Mutating a minibinder against a four-helix bundle

A tryptophan on one of the target's helices sits in the middle of the binding site, with nonpolar neighbours close by and charged residues farther out. The target is a PA2169 family four-helix-bundle protein from Opitutaceae, possibly one domain of it, and the binder has 67 residues in three helices. All structures and binding effects here come from computation, not measurement.

Target sequence: MNTTTEETIHVLNNLIEVCCDGADGFGHAAEEVELPELQAVFRRLSEQCRDFAAALRTSVNQLGEKAEDSGSIAAKAHRGWMKLREVVTTKDNHAILAECERGEDHAVAAYRDALSATLDPTAAALVQRQYAEVQQSHDKVRDLRDSEVYQNV

Starting binder: SAARDALRRYADRLLERYTPEEIRAVYRLYLRILRANGGRPNPDNDILSAPMAIVMRLLMERLREQQ

Computed backbone of the complex, before any changes:
């Protein structure tokens, strides 16, 4: 396994963690909001994150390495965190959207950083496609957060 | 260890995503639940799990360093 392949696997495993966090985060946001339109947006974004993680795992496996599995330990902590976060968070649509937008800020930065690395060509193309969609998702969440419809609720 | 490194990375992601006030609110509730459980971890409980305890400690250490 050469250095480029090793770096690619490392980068993809980091993105898998980011996408799993997003899937869980948007999934919880969908359960927290009351408006059906907003629920549908969050469910769609959660599914997108799961699909991105699955595609990244396939790419890692094709490079001859097992996809990062330390996620089971971090996932247990994440479930604990989200359970407590749900209790302490006010059901304010603007606040929920702001939290999601901050998560998407992190995702955009993580993808940008991934693309600055030297990646195997097939992985680079995948990450580039996902990056474009993550940027669109971020902008959608930001625009919803800033919408007058949600500013007072 | 690989497990501890994964939890450290997760804690770092939480610090990027949430404000200190949001983290402290979760920590206060965590402590209330831990005390109600006699201060004992429970591996069958996500909230009282060892990974959660490690993350909570890491978060509070990191927030203290910021002050």
């Amino acid at each position: 396994m050469n250095t480029t392949t090793e770096e690619t696997i490392h980068v993809l495993n980091n993105l898998i963690e980011v996408c799993c966090d997003g899937a869980d985060g948007f999934g919880h946001a969908a359960e927290e909001v009351e408006l059906p339109e907003l629920q549908a947006v969050f469910r769609r974004l959660s599914e997108q994150c799961r699909d991105f993680a699955a595609a990244l795992r396939t790419s890692v496996n094709q490079l001859g390495e097992k996809a990062e599995d330390s996620g089971s330990i971090a996932a247990k902590a994440h479930r604990g965190w989200m359970k407590l976060r749900e209790v302490v968070t006010t059901k304010d649509n603007h606040a929920i959207l702001a939290e999601c937008e901050r998560g998407e800020d992190h995702a955009v930065a993580a993808y940008r950083d991934a693309l600055s690395a030297t990646l195997d060509p097939t992985a680079a193309a995948l990450v580039q496609r996902q990056y474009a969609e993550v940027q669109q998702s971020h902008d959608k969440v930001r625009d919803l957060r800033d919408s007058e419809v949600y500013q007072n609720v | 260890s690989a497990a501890r490194d994964a939890l450290r990375r997760y804690a770092d992601r939480l610090l990027e995503r949430y404000t200190p006030e949001e983290i402290r609110a979760v920590y206060r509730l965590y402590l209330r639940i831990l005390r109600a459980n006699g201060g004992r971890p429970n591996p069958d409980n996500d909230i009282l799990s060892a990974p959660m305890a490690i993350v909570m400690r890491l978060l509070m250490e990191r927030l203290r360093e910021q002050q």

That tryptophan is the target's Trp81. Every mutation is in the binder, and each mutant is made from, and compared with, the best design so far.

1. Q: What follows from changing alanine 6 to glutamate and aspartate 46 to asparagine? A: Predicted affinity decreases. In helix 1, Glu6 trades a contact with target Ser70 for Ile73 and a backbone hydrogen bond to Ala74. In the loop, neutral Asn46 loses the aspartate's salt bridges to target Lys76, Arg79 and Lys83. That loss is the likelier cause, though the mutations are not tested separately.

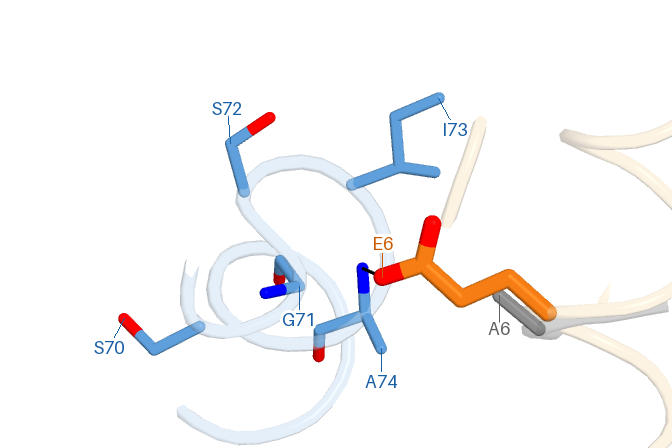
Alanine 6 to glutamate near target Ser70, Ile73 and Ala74, with the old side chain gray, the new one orange and target residues blue. Throughout, dashed lines are the polar contacts of just the one model drawn; a bond that most other predictions lack is treated as absent in the text.

2. Q: How does the binder fare with leucine 7 to isoleucine and glutamate 22 to aspartate? A: Predicted affinity is about unchanged, and neither mutation is kept. Ile7 meets target Ile73 as leucine does. The shorter Asp22, in helix 2, retains a salt bridge to target Arg85 but loses the one to Arg102 and lies near the like-charged Glu99, at no apparent net cost.

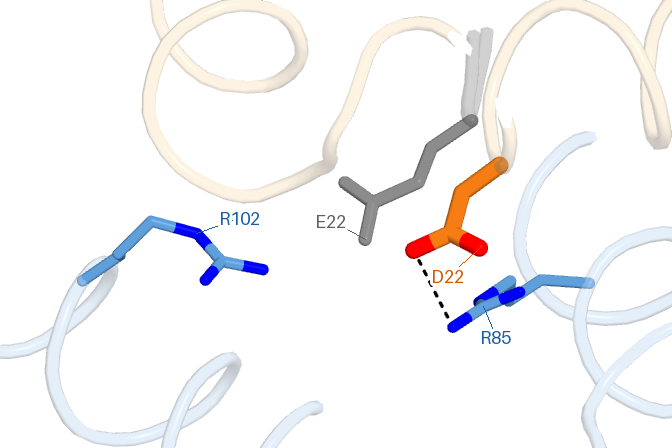
Glutamate 22 to aspartate, with target Arg85 and Arg102.

3. Q: What does glutamate 16 to arginine do? A: It leaves predicted binding much the same and is not kept. This helix 1 residue gives up a hydrogen bond to target His106 and simply rests against it, suggesting that the bond contributes little.

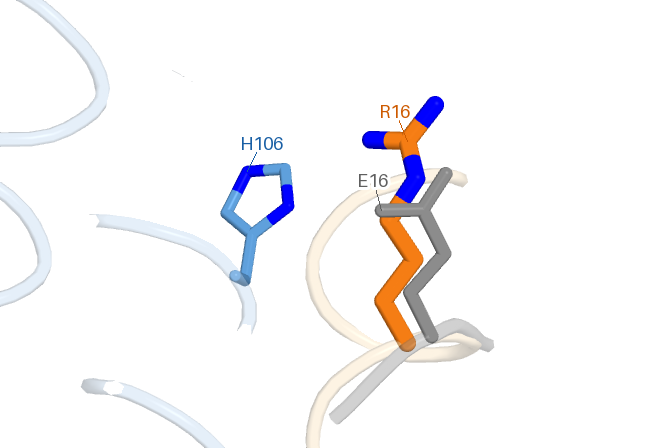
Glutamate 16 to arginine beside target His106.

4. Q: What about arginine 13 to valine with methionine 56 to leucine? A: The mutant is a poorer predicted binder, and its position on the target is uncertain. Valine cannot replace the salt bridges from Arg13, in helix 1, to target Glu17 and Asp21. Leucine may also fit differently where Met56, in helix 3, touches target Trp81.

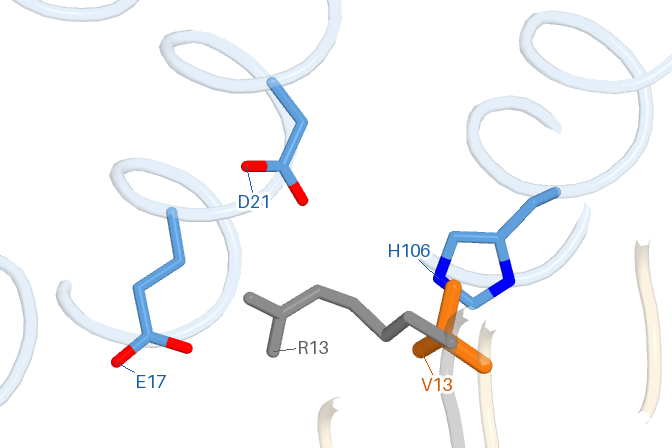
Arginine 13 to valine, with target Glu17, Asp21 and His106.

5. Q: Suppose we change leucine 7 to methionine, arginine 13 to histidine and isoleucine 23 to arginine? A: Together they are predicted to impair binding, and no reliable pose emerges. Histidine is shorter than arginine and mostly uncharged, while Arg23 puts a charge where helix 2 meets target Trp81. Either could hurt, as could disturbing the contact with target Ile73 at position 7.

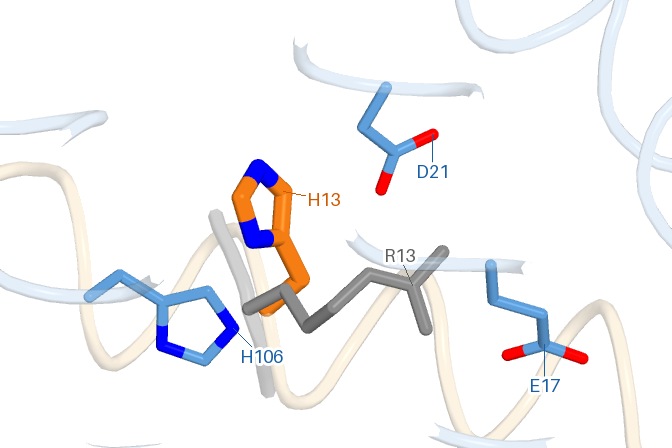
Arginine 13 to histidine, with target Glu17, Asp21 and His106.

6. Q: What is the effect of arginine 9 to tyrosine? A: The mutant is predicted to bind more weakly. Arg9, in helix 1, forms a salt bridge with target Glu17, which a neutral ring cannot do. Lost charge or added bulk may be responsible, but the mutant's placement is too uncertain to tell.

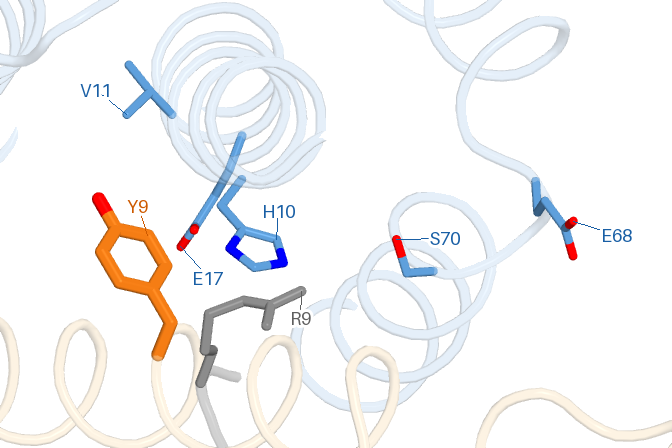
Arginine 9 to tyrosine near target Glu17, Glu68 and Ser70.

7. Q: What happens with leucine 7 to glutamine, leucine 29 to alanine and tyrosine 30 to aspartate? A: Predicted affinity decreases sharply, with no dependable pose. The original residues all touch nonpolar target side chains: Leu7 meets Ile73, while Leu29 and Tyr30, in helix 2, share Leu84. Polar glutamine and a short, charged aspartate plausibly suit those surfaces badly, but no single mutation can be blamed.

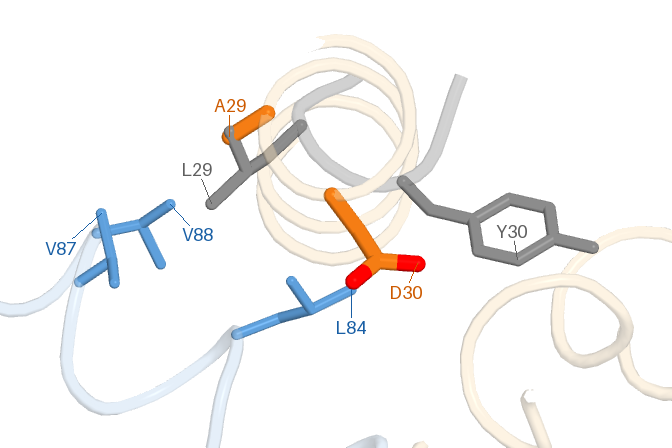
Leucine 29 to alanine and tyrosine 30 to aspartate, laid onto the earlier pose, with target Leu84, Val87 and Val88.

8. Q: How do arginine 17 to glutamate and leucine 29 to methionine affect the design? A: The result is a poorer predicted binder that cannot be placed confidently. Arg17, at the end of helix 1, lies against target Gly103 and makes a backbone hydrogen bond with Arg102. Reversing its charge near target Glu99 may matter more than swapping one nonpolar residue for another at 29.

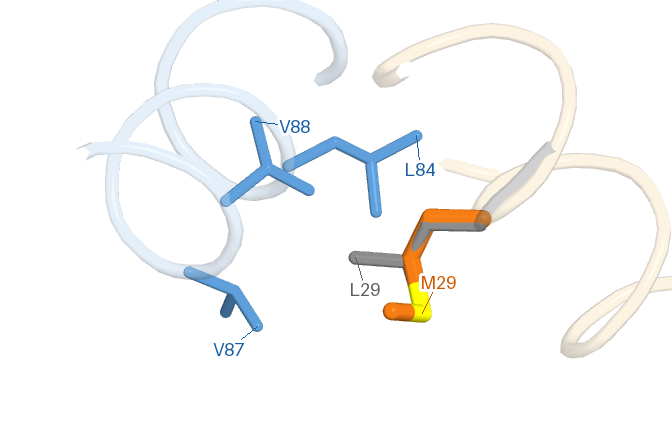
Leucine 29 to methionine, laid onto the earlier pose, with target Leu84, Val87 and Val88.

9. Q: What comes of arginine 13 to lysine? A: Predicted affinity decreases. Lys13 keeps the charge but makes no lasting contact, and the binder's Glu16 and Arg17 lose their hydrogen bonds too. Arginine's reach and broad guanidinium group seem necessary for bridging target Glu17 and Asp21.

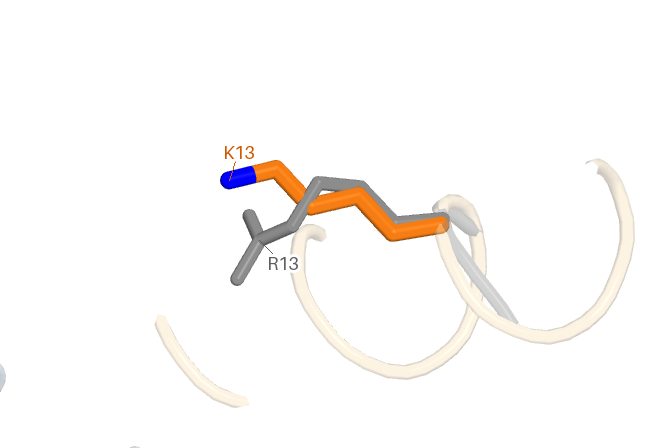
Arginine 13 to lysine, with the old binder laid onto the new pose and no target residue close enough to draw.

10. Q: What if we combine alanine 6 to leucine, arginine 9 to glutamate and serine 49 to arginine? A: This is predicted to impair binding, and the pose is unresolved. In the earlier arrangement, Glu9 would face target Glu17 and the loop's Arg49 would face target Lys76, so repulsion is plausible at both. Leu6 also adds bulk near target Ser70.

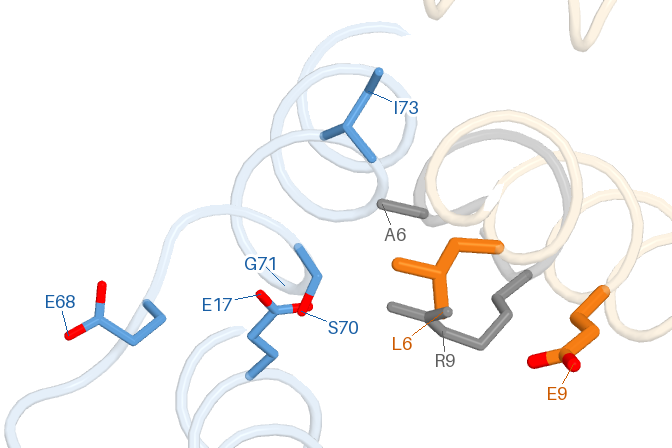
Alanine 6 to leucine and arginine 9 to glutamate, with target Glu17, Glu68, Ser70 and Ile73.

11. Q: What do tyrosine 18 to leucine and isoleucine 23 to phenylalanine do? A: The mutant is predicted to bind far more weakly, with no trustworthy placement. Tyr18, in the loop after helix 1, lies against target Trp81 and Arg85 and hydrogen-bonds to Glu99. Leucine lacks both ring and hydroxyl, and Phe23 may crowd the same tryptophan.

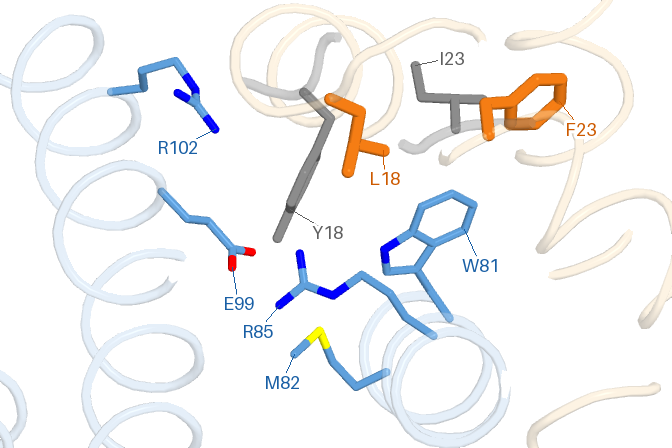
Tyrosine 18 to leucine and isoleucine 23 to phenylalanine, with target Trp81, Arg85 and Glu99.

12. Q: What does arginine 17 to glutamate do alone? A: Predicted affinity decreases. The backbone hydrogen bond with target Arg102 survives, but the Gly103 contact goes, and the binder's Arg9 and Arg13 lose their salt bridges to the target's Glu17. An acid near target Asp21 and Glu99 may push helix 1 out of place.

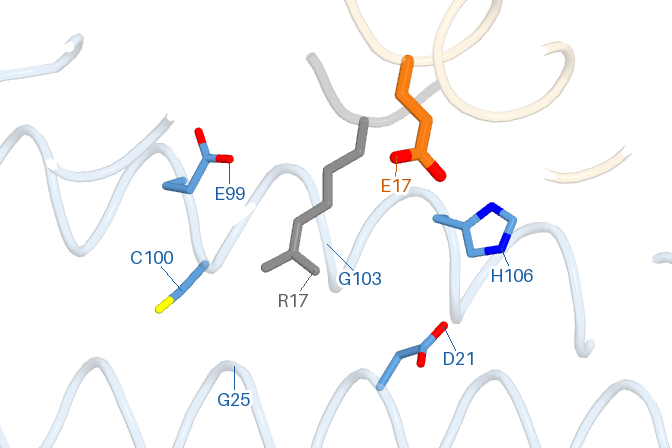
Arginine 17 to glutamate near target Asp21, Glu99, Gly103 and His106.

13. Q: How does the binder respond to glutamate 22 to leucine and alanine 25 to glutamate? A: The pair is predicted to improve binding, and both are carried forward. Leu22 gives up its salt bridges but lies against target Arg85 and Val88. Glu25 keeps alanine's contact with Val88, which the binder's Val26 now reaches too. Fuller coverage by helix 2 may outweigh the polar losses, which include those of the binder's Arg9 and Tyr18.

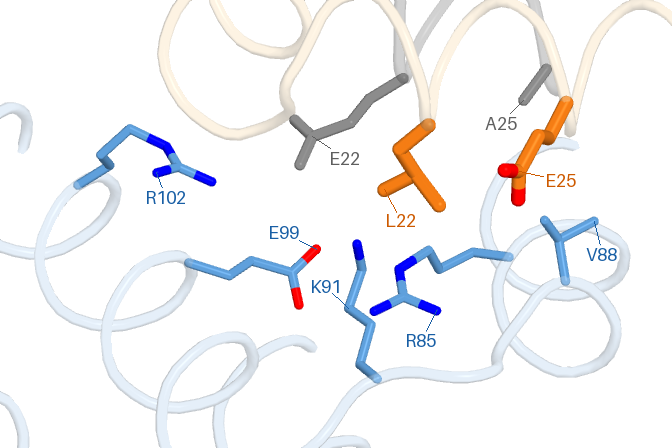
Glutamate 22 to leucine and alanine 25 to glutamate, with target Arg85, Val88 and Arg102.

14. Q: What about leucine 29 to alanine with tyrosine 30 to arginine? A: This mutant is predicted to bind more tightly and becomes the best design so far. Ala29 only grazes the patch that leucine covered, while Arg30 takes over tyrosine's contact with target Leu84, presumably through its nonpolar stem. The contacts do not explain the gain, but Ala29 is evidently tolerable here, pointing toward the other mutations in mutant 7.

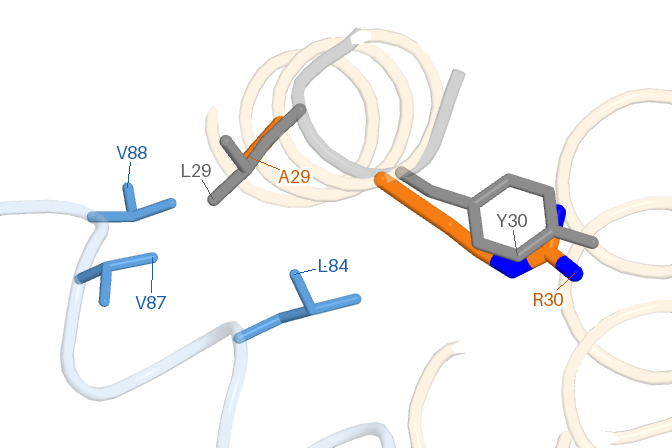
Leucine 29 to alanine and tyrosine 30 to arginine, with target Leu84, Val87 and Val88.

15. Q: What follows from alanine 6 to methionine, arginine 9 to asparagine and arginine 30 to tyrosine? A: Predicted affinity decreases greatly. Met6 only brushes the target around Ala74, position 9 has no persistent contact before or after, and Tyr30 still meets target Leu84. The binder's Tyr10 loses touch with target Trp81, but such small shifts hardly account for the drop.

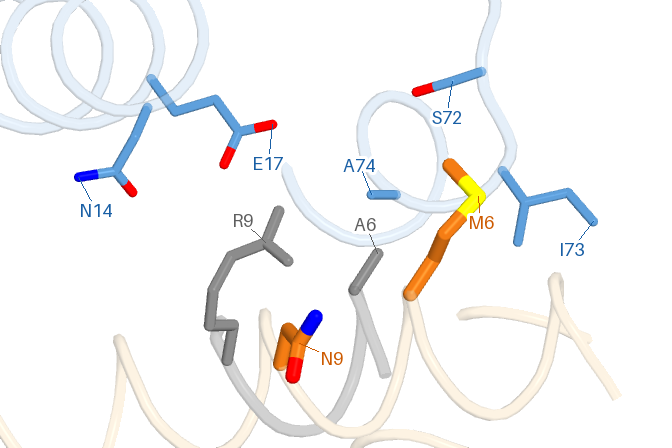
Alanine 6 to methionine and arginine 9 to asparagine, with target Glu17, Ile73 and Ala74.

16. Q: What is the effect of glutamate 16 to alanine? A: The mutant is a better predicted binder, and Ala16 is kept. It still touches target His106, without the hydrogen bond. Since arginine made little difference here, the benefit may come from a small, helix-favoring residue replacing a long, charged one.

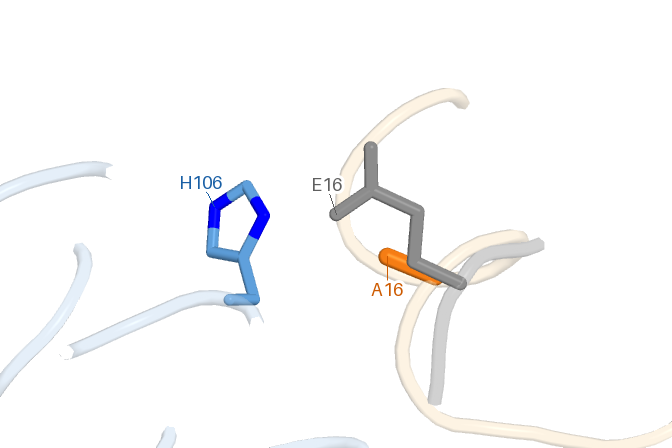
Glutamate 16 to alanine beside target His106.

17. Q: What happens with tyrosine 18 to phenylalanine, proline 51 to valine and methionine 52 to aspartate? A: They are predicted to impair binding severely, leaving the pose in doubt. In helix 3, Met52 covers target Ala77, Gly80 and Trp81, where burying an aspartate should be costly. Phe18 also lacks a hydroxyl for target Glu99, and Val51 may fit target Ile73 differently, so the blame cannot be apportioned.

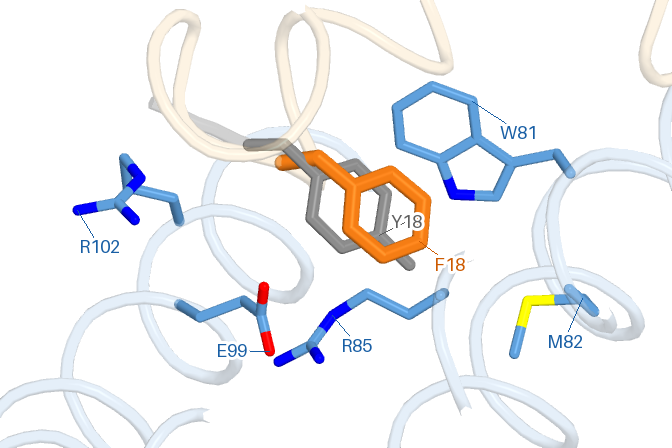
Tyrosine 18 to phenylalanine, laid onto the earlier pose, with target Trp81, Arg85 and Glu99.

18. Q: What do arginine 17 to isoleucine, leucine 22 to glutamate and asparagine 45 to aspartate do? A: Predicted affinity increases, and all three are kept. Ile17 exchanges a backbone hydrogen bond for nonpolar contact with target Arg102 and His106, while Glu22 leaves Arg85 and regains its salt bridge to Arg102. Asp45, like the asparagine, makes no lasting contact, though its charge may suit the nearby basic patch. The binder's Arg9 also pairs with target Glu17 again. No mutation can be credited alone.

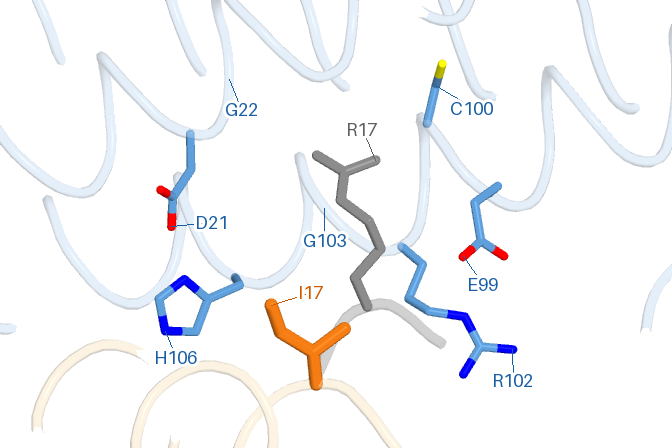
Arginine 17 to isoleucine near target Glu99, Arg102 and His106.

Mutant 18 is the best overall, a far better predicted binder than the start, with a confidently modelled interface. It carries Ala16, Ile17, Glu25, Ala29, Arg30 and Asp45.

Final binder: SAARDALRRYADRLLAIYTPEEIREVYRARLRILRANGGRPNPDDDILSAPMAIVMRLLMERLREQQ

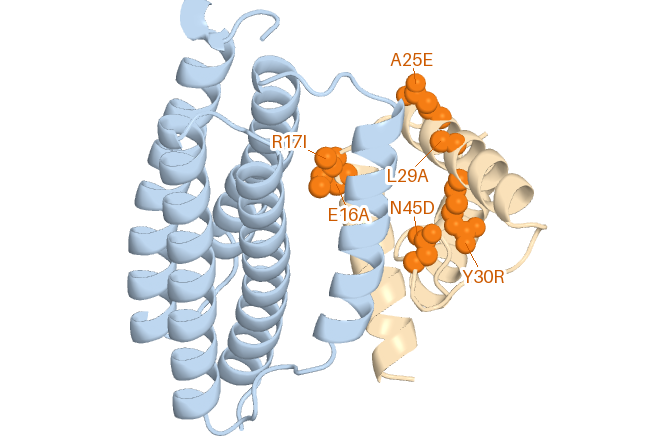
The whole final complex, with the target pale blue, the binder pale orange and side chains that differ from the start as orange spheres.

The predictions favor surrounding target Trp81 with the binder's nonpolar and aromatic Leu14, Tyr18, Ile23, Val26, Met52 and Leu59. Leu7, Tyr10 and Pro51 extend that surface over target Ile73 and Ala77, and Ile47 and the stem of Arg30 cover target Leu84. Around this core, they favor complementary charges: arginine specifically at binder position 13 for target Glu17 and Asp21, probably arginine at 9, and aspartate at 46 for target Lys76, Arg79 and Lys83.

Near target Arg102 and His106, the favored design has a small residue at binder position 16 and a nonpolar one at 17. Position 22 accepts an acid or leucine, and 29 need not be large. The predictions argue against replacing Arg13 or putting glutamate at 17. Less certainly, because these mutations come only in combinations, they also disfavor replacing Tyr18, neutralizing Asp46 and placing charges against the target's tryptophan.